User: The target is an anti-sigma factor antagonist from Leptospiraceae.

Target sequence: MAKFEFPSLVIETTSIEIKGEVVQLVSFVGQITNTNAYEINRNITSVFEEGIYQIILDLKKLEYINSIGVATLIGIIKTVETQKGKIKIGGLNHFLENVIQLMDLPKKVQIYHTKEEAILNWT

Starting binder sequence: SFEEDISRWFPEEADYARDVLRRLLRLHWRGRPISMVLLALFDRAVIRGDLDALRQVDRAVSELEAQ

Folding the sequences together gives this model.
């Protein structure tokens, strides 16, 4: 269980076990803006525990995100897919849903209303 | 979010900005390092309502797509 503090954003991580798999829950709390986005992007890899590529992103408390922030999330998704892991996103509000749909991602991203829903559907 | 910033524009300009963003993020997905600079320029153009700056980003994206 860890807490990573940036200006205007806190990233909280914890590990849980679902159906015999270790899954890392990663929560974004606050904002990703022009003033903090580069620092977050440069340091995002250190937030994730090495060797765990079973990820749930909790975005319920992410209130603002700029294009660099979205690119950072895409980078996480790409890393998980490259490592043949699994990633689910919970707590995406309607605003961020529209952003993700505009991304036209070539890879499937499973999106749920809450992290609890993502946990229940972990397969 | 930049979506809220874009919503203040006329509909055609907002659709244009979304298209530029989508294409730019696709380049980033494909691992083009210069895309981080273009993302920053895109964010700045949107915050300032600067359509000329957005057109410059579009031109740069188009050149990279042609490679």
């Amino acid at each position: 269980m860890a807490k990573f503090e940036f200006p205007s954003l806190v990233i909280e991580t914890t590990s849980i076990e679902i159906k015999g798999e270790v899954v890392q829950l990663v929560s974004f709390v606050g904002q990703i803006t022009n003033t903090n986005a580069y620092e977050i992007n440069r340091n995002i890899t250190s937030v994730f525990e090495e060797g765990i590529y079973q990820i749930i992103l909790d975005l319920k408390k992410l209130e603002y995100i700029n294009s660099i922030g979205v690119a950072t999330l895409i980078g996480i998704i790409k890393t998980v897919e490259t490592q043949k892991g699994k990633i689910k996103i919970g707590g995406l509000n309607h605003f961020l849903e529209n952003v993700i749909q505009l991304m036209d991602l070539p890879k499937k991203v499973q999106i749920y209303h809450t992290k609890e829903e993502a946990i229940l559907n972990w397969t | 979010s930049f979506e809220e910033d874009i919503s203040r524009w006329f509909p055609e300009e907002a659709d244009y900005a979304r298209d530029v963003l989508r294409r730019l993020l696709r380049l980033h997905w494909r691992g083009r390092p210069i895309s981080m600079v273009l993302l920053a320029l895109f964010d700045r153009a949107v915050i300032r309502g600067d359509l000329d700056a957005l057109r410059q980003v579009d031109r740069a994206v188009s050149e990279l797509e042609a490679q």

Expert: All structures and outcomes discussed here are computed predictions, so real binding may differ.

User: What does R26H do to the binder?

Expert: Predicted affinity stays about level, and the parent sequence is unchanged. R26, in the binder's second helix, only grazes target D104, and histidine just brushes target M103. Binder L25 gains a contact with target I74, to no evident benefit.

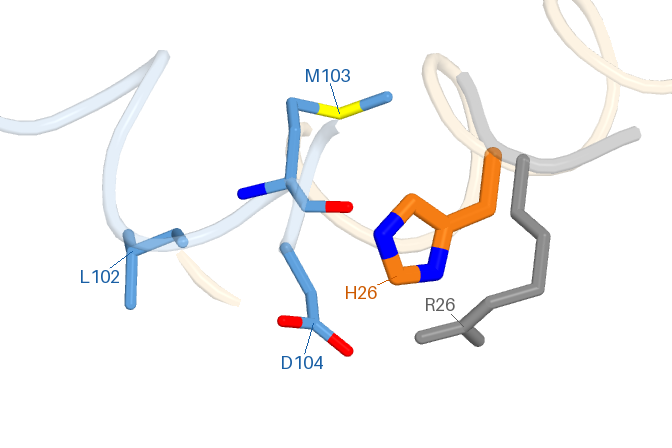
R26H, with the old side chain in gray, the new one in orange, and target L102, M103 and D104 in blue. Here and below, any dashes link polar atoms that lie close in one sampled model; the text goes by what most predictions agree on, which may be fewer bonds.

User: What about L25K, next door?

Expert: Predicted affinity falls sharply, so leucine stays. L25 rests against target V70, A71 and M103, whereas the lysine variant has no reliable bound position. A charged group is probably costly to bury against these nonpolar side chains.

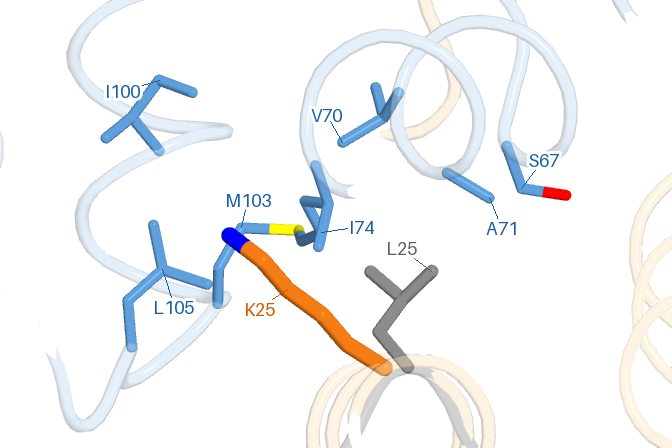
L25K overlaid on the parent pose, near target V70, A71, I74 and M103.

User: How does F2L fare?

Expert: There is little change in predicted affinity, and the mutation is not kept. F2, in the binder's first helix, lies against target I65, N66, S67, V70 and V99. Leucine touches target N66, S67 and F95, and its backbone hydrogen-bonds to that of I65. Binder L25 also picks up target I74. These gains may offset the loss of the ring's packing.

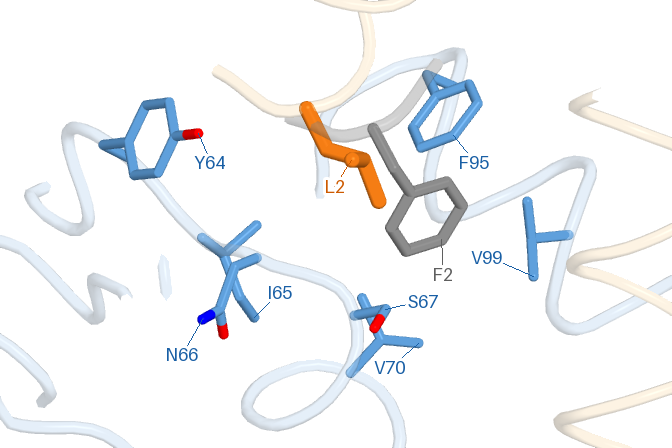
F2L beside target I65, N66, S67, V70, F95 and V99.

User: And W29R/D43E together?

Expert: The pair brings a large fall in predicted affinity and is dropped. Binder W29, in the second helix, packs against target I74, K78 and P106, with a backbone hydrogen bond to K78. Binder D43, in the third helix, hydrogen-bonds to target N66 and S67, including the S67 backbone. The variant cannot be placed with confidence. Trading an aromatic ring for a charge could be responsible, as could lengthening the acid, but this variant cannot separate the two.

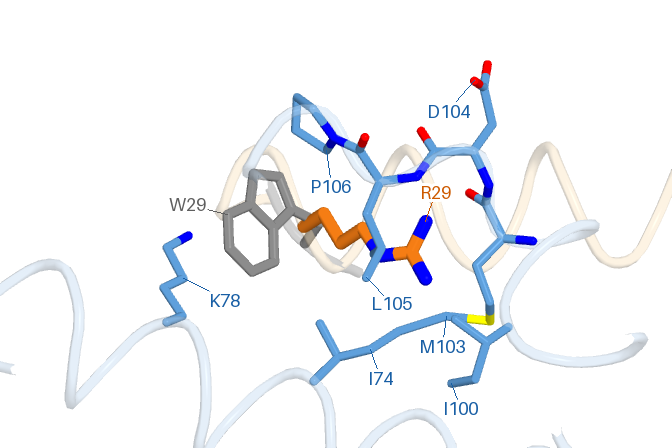
W29R overlaid on the parent pose, near target I74, K78 and P106.

User: What happens with D43L?

Expert: Predicted affinity falls steeply, and the parent sequence stands. No dependable complex emerges. Leucine branches much as aspartate does, but its side chain cannot hydrogen-bond to target N66 and S67, which likely explains the loss.

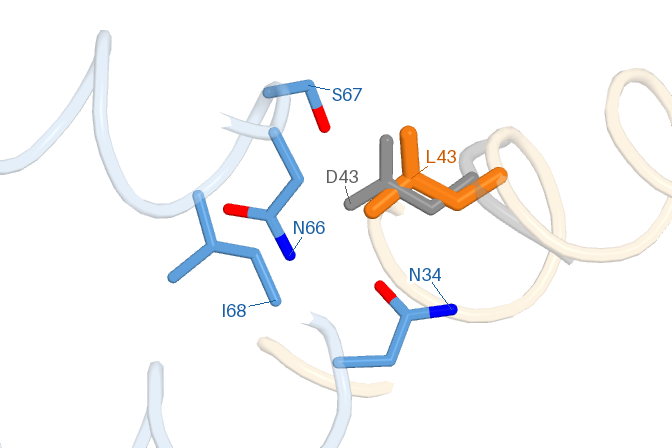
D43L on the parent pose, with target N34, N66, S67 and I68.

User: What about D43N?

Expert: Predicted affinity falls, though less than with leucine, and aspartate stays. The binding geometry is again uncertain. Asparagine keeps aspartate's size and can form hydrogen bonds, but it is neutral and replaces an accepting oxygen with a donor group. This suggests that target N66 and S67 prefer the charged carboxylate.

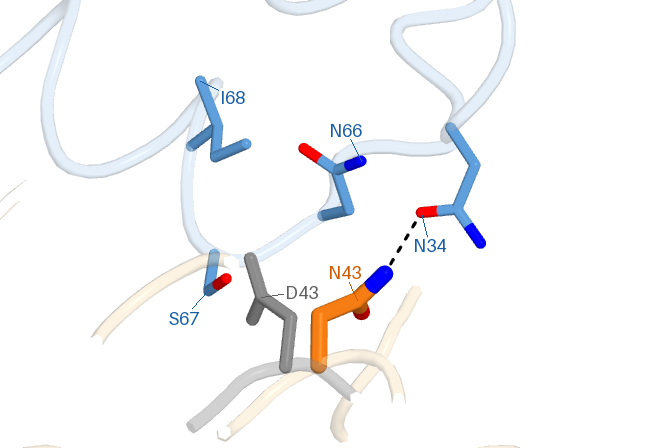
D43N beside target N34, N66, S67 and I68.

User: What does L39E do?

Expert: It makes predicted affinity fall a long way and is set aside. L39, in the binder's third helix, sits against target S67 and has a backbone hydrogen bond to it. With glutamate, no clear binding mode is predicted. The new charge would lie about a helical turn from binder D43, so repulsion or partial burial may be the cause.

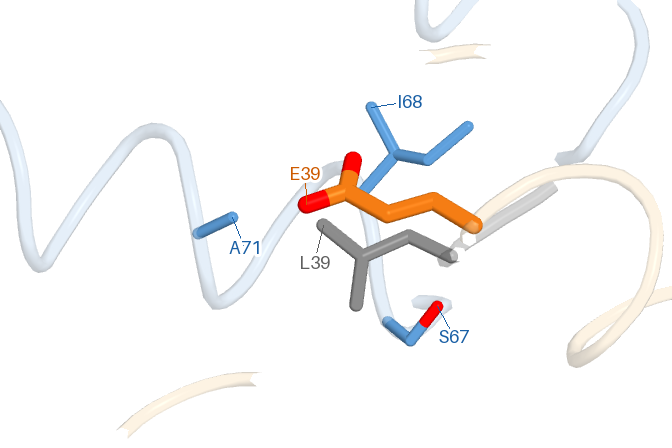
L39E superimposed on the parent pose, near target S67, I68 and A71.

User: How about W29A?

Expert: Predicted affinity falls heavily, so tryptophan remains. The variant has no reliable placement, and a methyl group presumably cannot replace the broad ring lying across target I74, K78 and P106. Here the loss can be traced to binder position 29 alone.

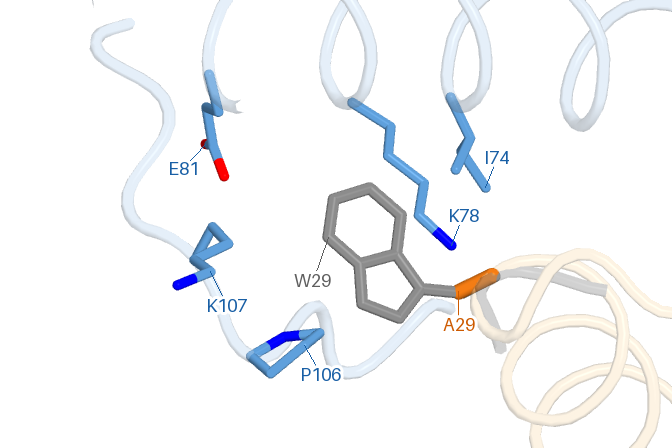
W29A on the parent pose, with target I74, K78 and P106.

User: What is the effect of D43Y?

Expert: A large fall in predicted affinity leaves the parent sequence as it is. The new contacts cannot be read reliably, but tyrosine's bulky ring probably carries its hydroxyl past the spot where aspartate bonds to target N66 and S67.

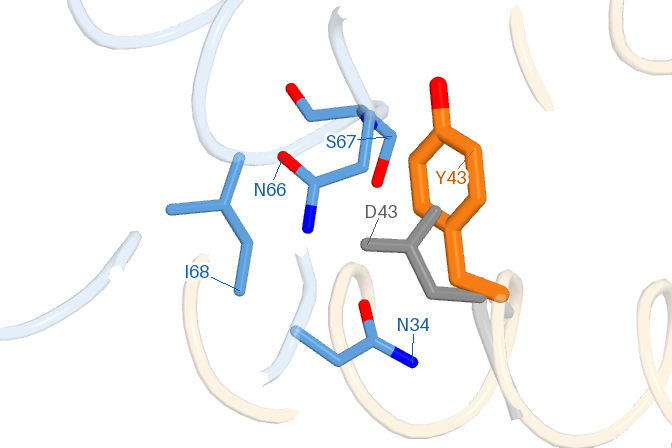
D43Y overlaid on the parent pose, near target N34, N66, S67 and I68.

User: And D43S?

Expert: Predicted affinity falls sharply here too, and serine is not adopted. No trustworthy complex is predicted. Serine is polar, but probably too short, as well as uncharged, to reproduce aspartate's bonds to target N66 and S67.

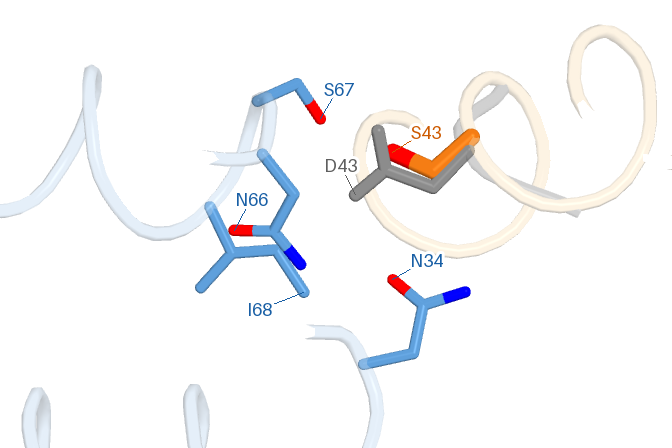
D43S on the parent pose, beside target N34, N66, S67 and I68.

User: What happens with F2I?

Expert: Predicted affinity rises, and this variant becomes the parent sequence. Isoleucine gives up phenylalanine's packing against target I65, S67, V70 and V99, keeps N66, and gains F95 and a backbone-to-backbone hydrogen bond with I65. Binder L25 also reaches target I74. F2L makes nearly the same contacts without a gain, so they do not explain isoleucine's advantage.

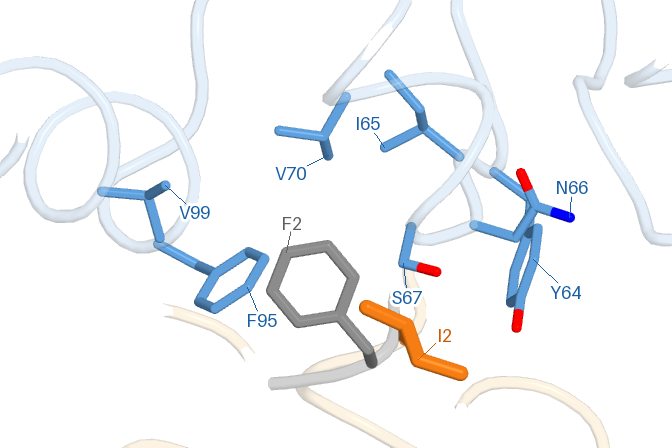
F2I beside target I65, N66, S67, V70, F95 and V99.

User: How does D43L behave in this parent sequence?

Expert: Once again predicted affinity falls steeply, and the mutation is discarded. The complex becomes uncertain, so binder I2 apparently cannot make up for removing the group that bonds to target N66 and S67.

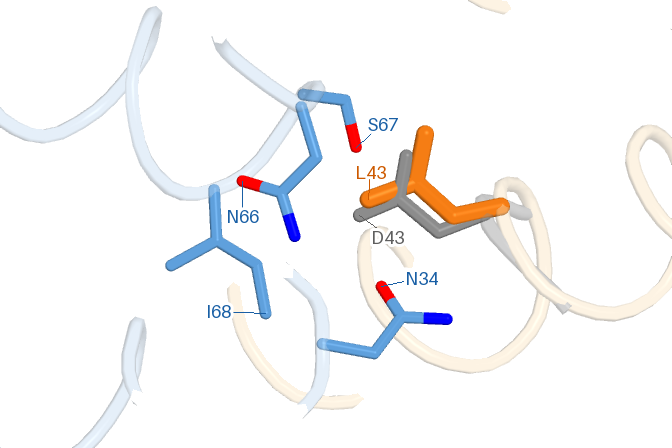
D43L superimposed on the parent pose, near target N34, N66, S67 and I68.

User: What about D43H?

Expert: Histidine also causes a large fall in predicted affinity and is not kept. The binder has no well-defined position on the target. The ring can form hydrogen bonds, but it is bulkier than a carboxylate and lacks its negative charge, probably a poor match for target N66 and S67.

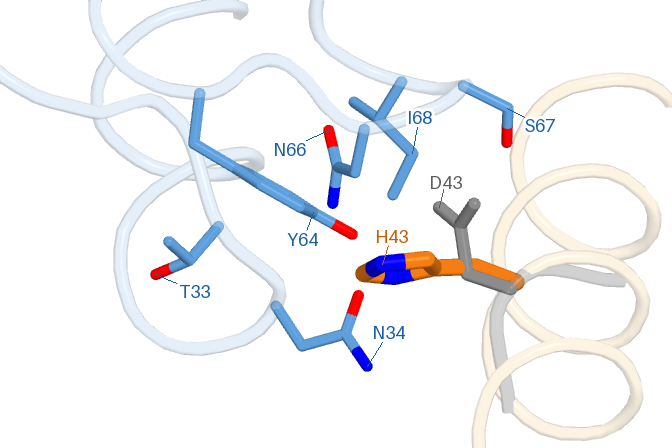
D43H on the parent pose, with target N34, Y64, N66 and S67.

User: What does H28L do?

Expert: Predicted affinity rises sharply, and H28L joins F2I in the parent sequence. H28, in the binder's second helix, contacts only target A71, while leucine covers both A71 and I74. A nonpolar side chain plausibly suits this hydrophobic helix face better than a polar ring does.

Contacts shift elsewhere too, and may contribute. Binder S1 gains a hydrogen bond to the backbone of target F95, and binder E3 settles against target N98 and L102. Binder I2, E3 and L21 lose their packing against target F95.

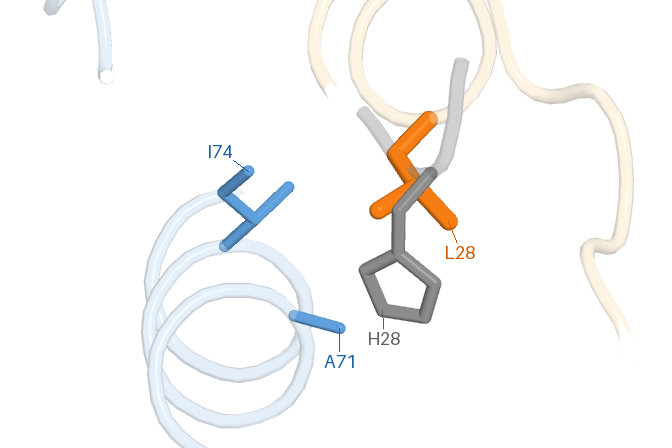
H28L beside target A71 and I74.

User: How does I2V compare?

Expert: Predicted affinity falls, so isoleucine stays. Valine keeps both the backbone hydrogen bond with target I65 and the contact with N66, so the local contacts offer no explanation. Farther away, binder W29 loses its packing against target K78 and a hydrogen bond to the backbone of target M103. The shorter side chain may change how the whole binder sits.

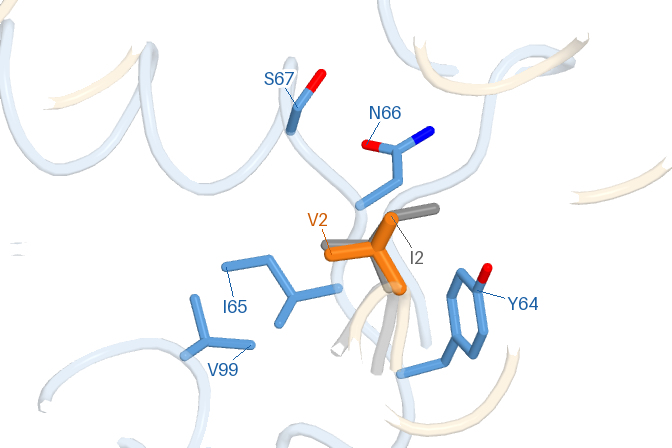
I2V beside target Y64, I65, N66, S67 and V99.

User: And L24M/L25A?

Expert: With this pair predicted affinity rises, and both mutations enter the parent sequence. In the binder's second helix, L24 has no consistent target contact, and methionine only skims target S67. Binder L25 touches target V70, I74, L102 and M103, of which alanine keeps just M103.

Meanwhile, binder R18 gains target L102, and binder L21 gains target S67 and L102. A smaller residue at 25 may let the helix settle differently without introducing a charge as lysine does. Neither mutation appears alone, however, so the credit belongs to the pair.

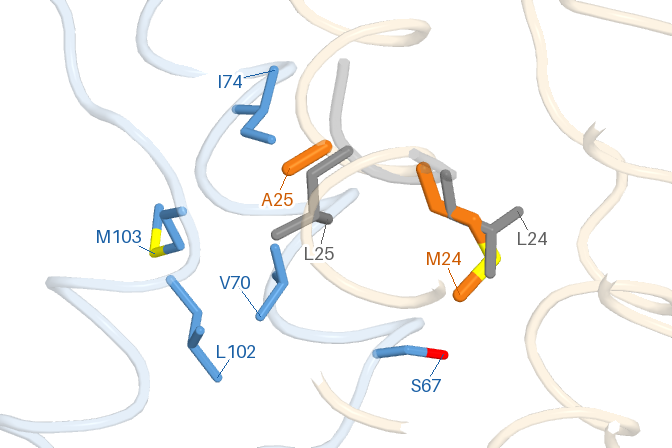
L24M/L25A near target S67, V70, I74, L102 and M103.

User: What is the effect of E3S/D43Q?

Expert: Predicted affinity falls greatly, and neither mutation is kept. In the parent sequence, E3 in the first helix touches target N98, while D43 hydrogen-bonds to target N66 and S67 and to the backbones of S67 and I68. The variant yields no reliable complex. The longer, neutral glutamine is the likelier cause, given the other results at 43, but a cost from E3S cannot be excluded.

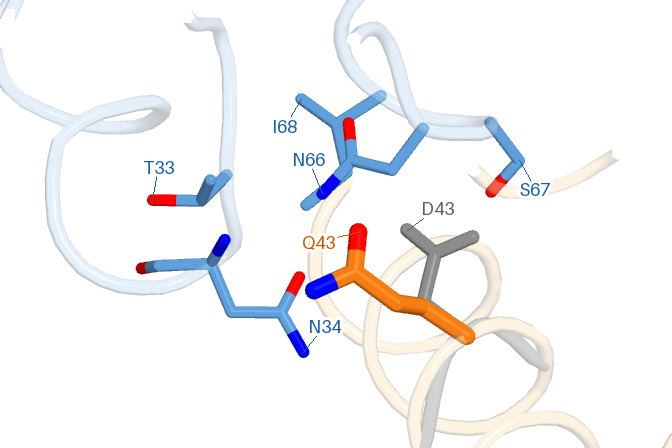
D43Q overlaid on the parent pose, near target N34, N66, S67 and I68.

User: What does D43H do in the current parent sequence?

Expert: The fall in predicted affinity is large again, and aspartate is retained. The binder cannot be positioned with confidence, which suggests it still depends on the hydrogen bonds to target N66, S67 and I68 despite the changes in its second helix.

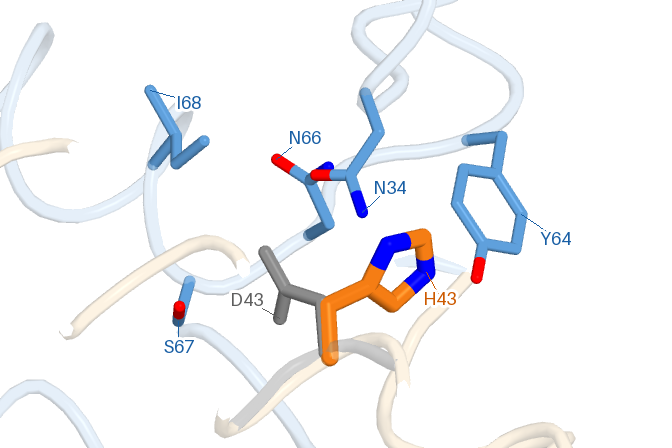
D43H on the parent pose, beside target Y64, N66, S67 and I68.

User: Which variant is best overall?

Expert: It is F2I/L24M/L25A/H28L, with a confidently modelled interface and a predicted affinity far above that of the starting binder.

Its sequence is: SIEEDISRWFPEEADYARDVLRRMARLLWRGRPISMVLLALFDRAVIRGDLDALRQVDRAVSELEAQ

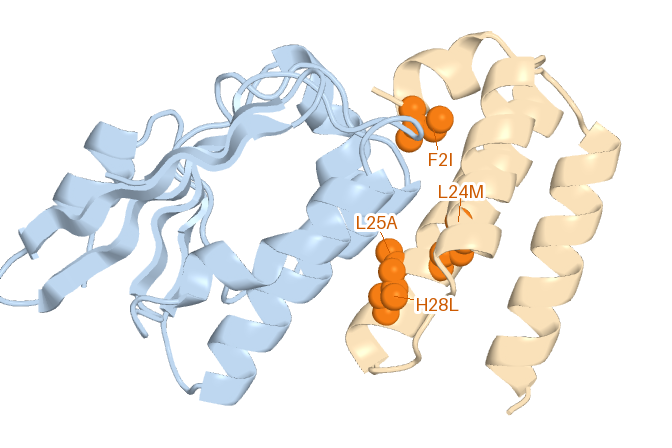
The whole final complex, with the target in pale blue, the binder in pale orange, and side chains that differ from the start as orange spheres.

User: What does this target want from a binder?

Expert: The predictions favor a precise polar anchor alongside hydrophobic packing. The anchor is binder D43, whose short, charged side chain bonds to target N66, S67 and I68. Every replacement tried lowers predicted affinity, asparagine least. Nearby, binder L39 lies against target S67 and I68 and is much preferred to glutamate.

On the binder's second helix, the predictions favor a large aromatic residue at 29, where tryptophan spans target I74, I77, K78, L105 and P106, and a nonpolar one at 28, where leucine meets target A71 and I74. A small alanine at binder position 25, facing target M103, does well when paired with methionine at 24. At binder position 2, whose backbone bonds to target I65, isoleucine is preferred to phenylalanine, leucine or valine.

The changes to avoid, on these predictions, are replacing binder D43, trimming W29 to alanine, and introducing charge as in L25K or L39E.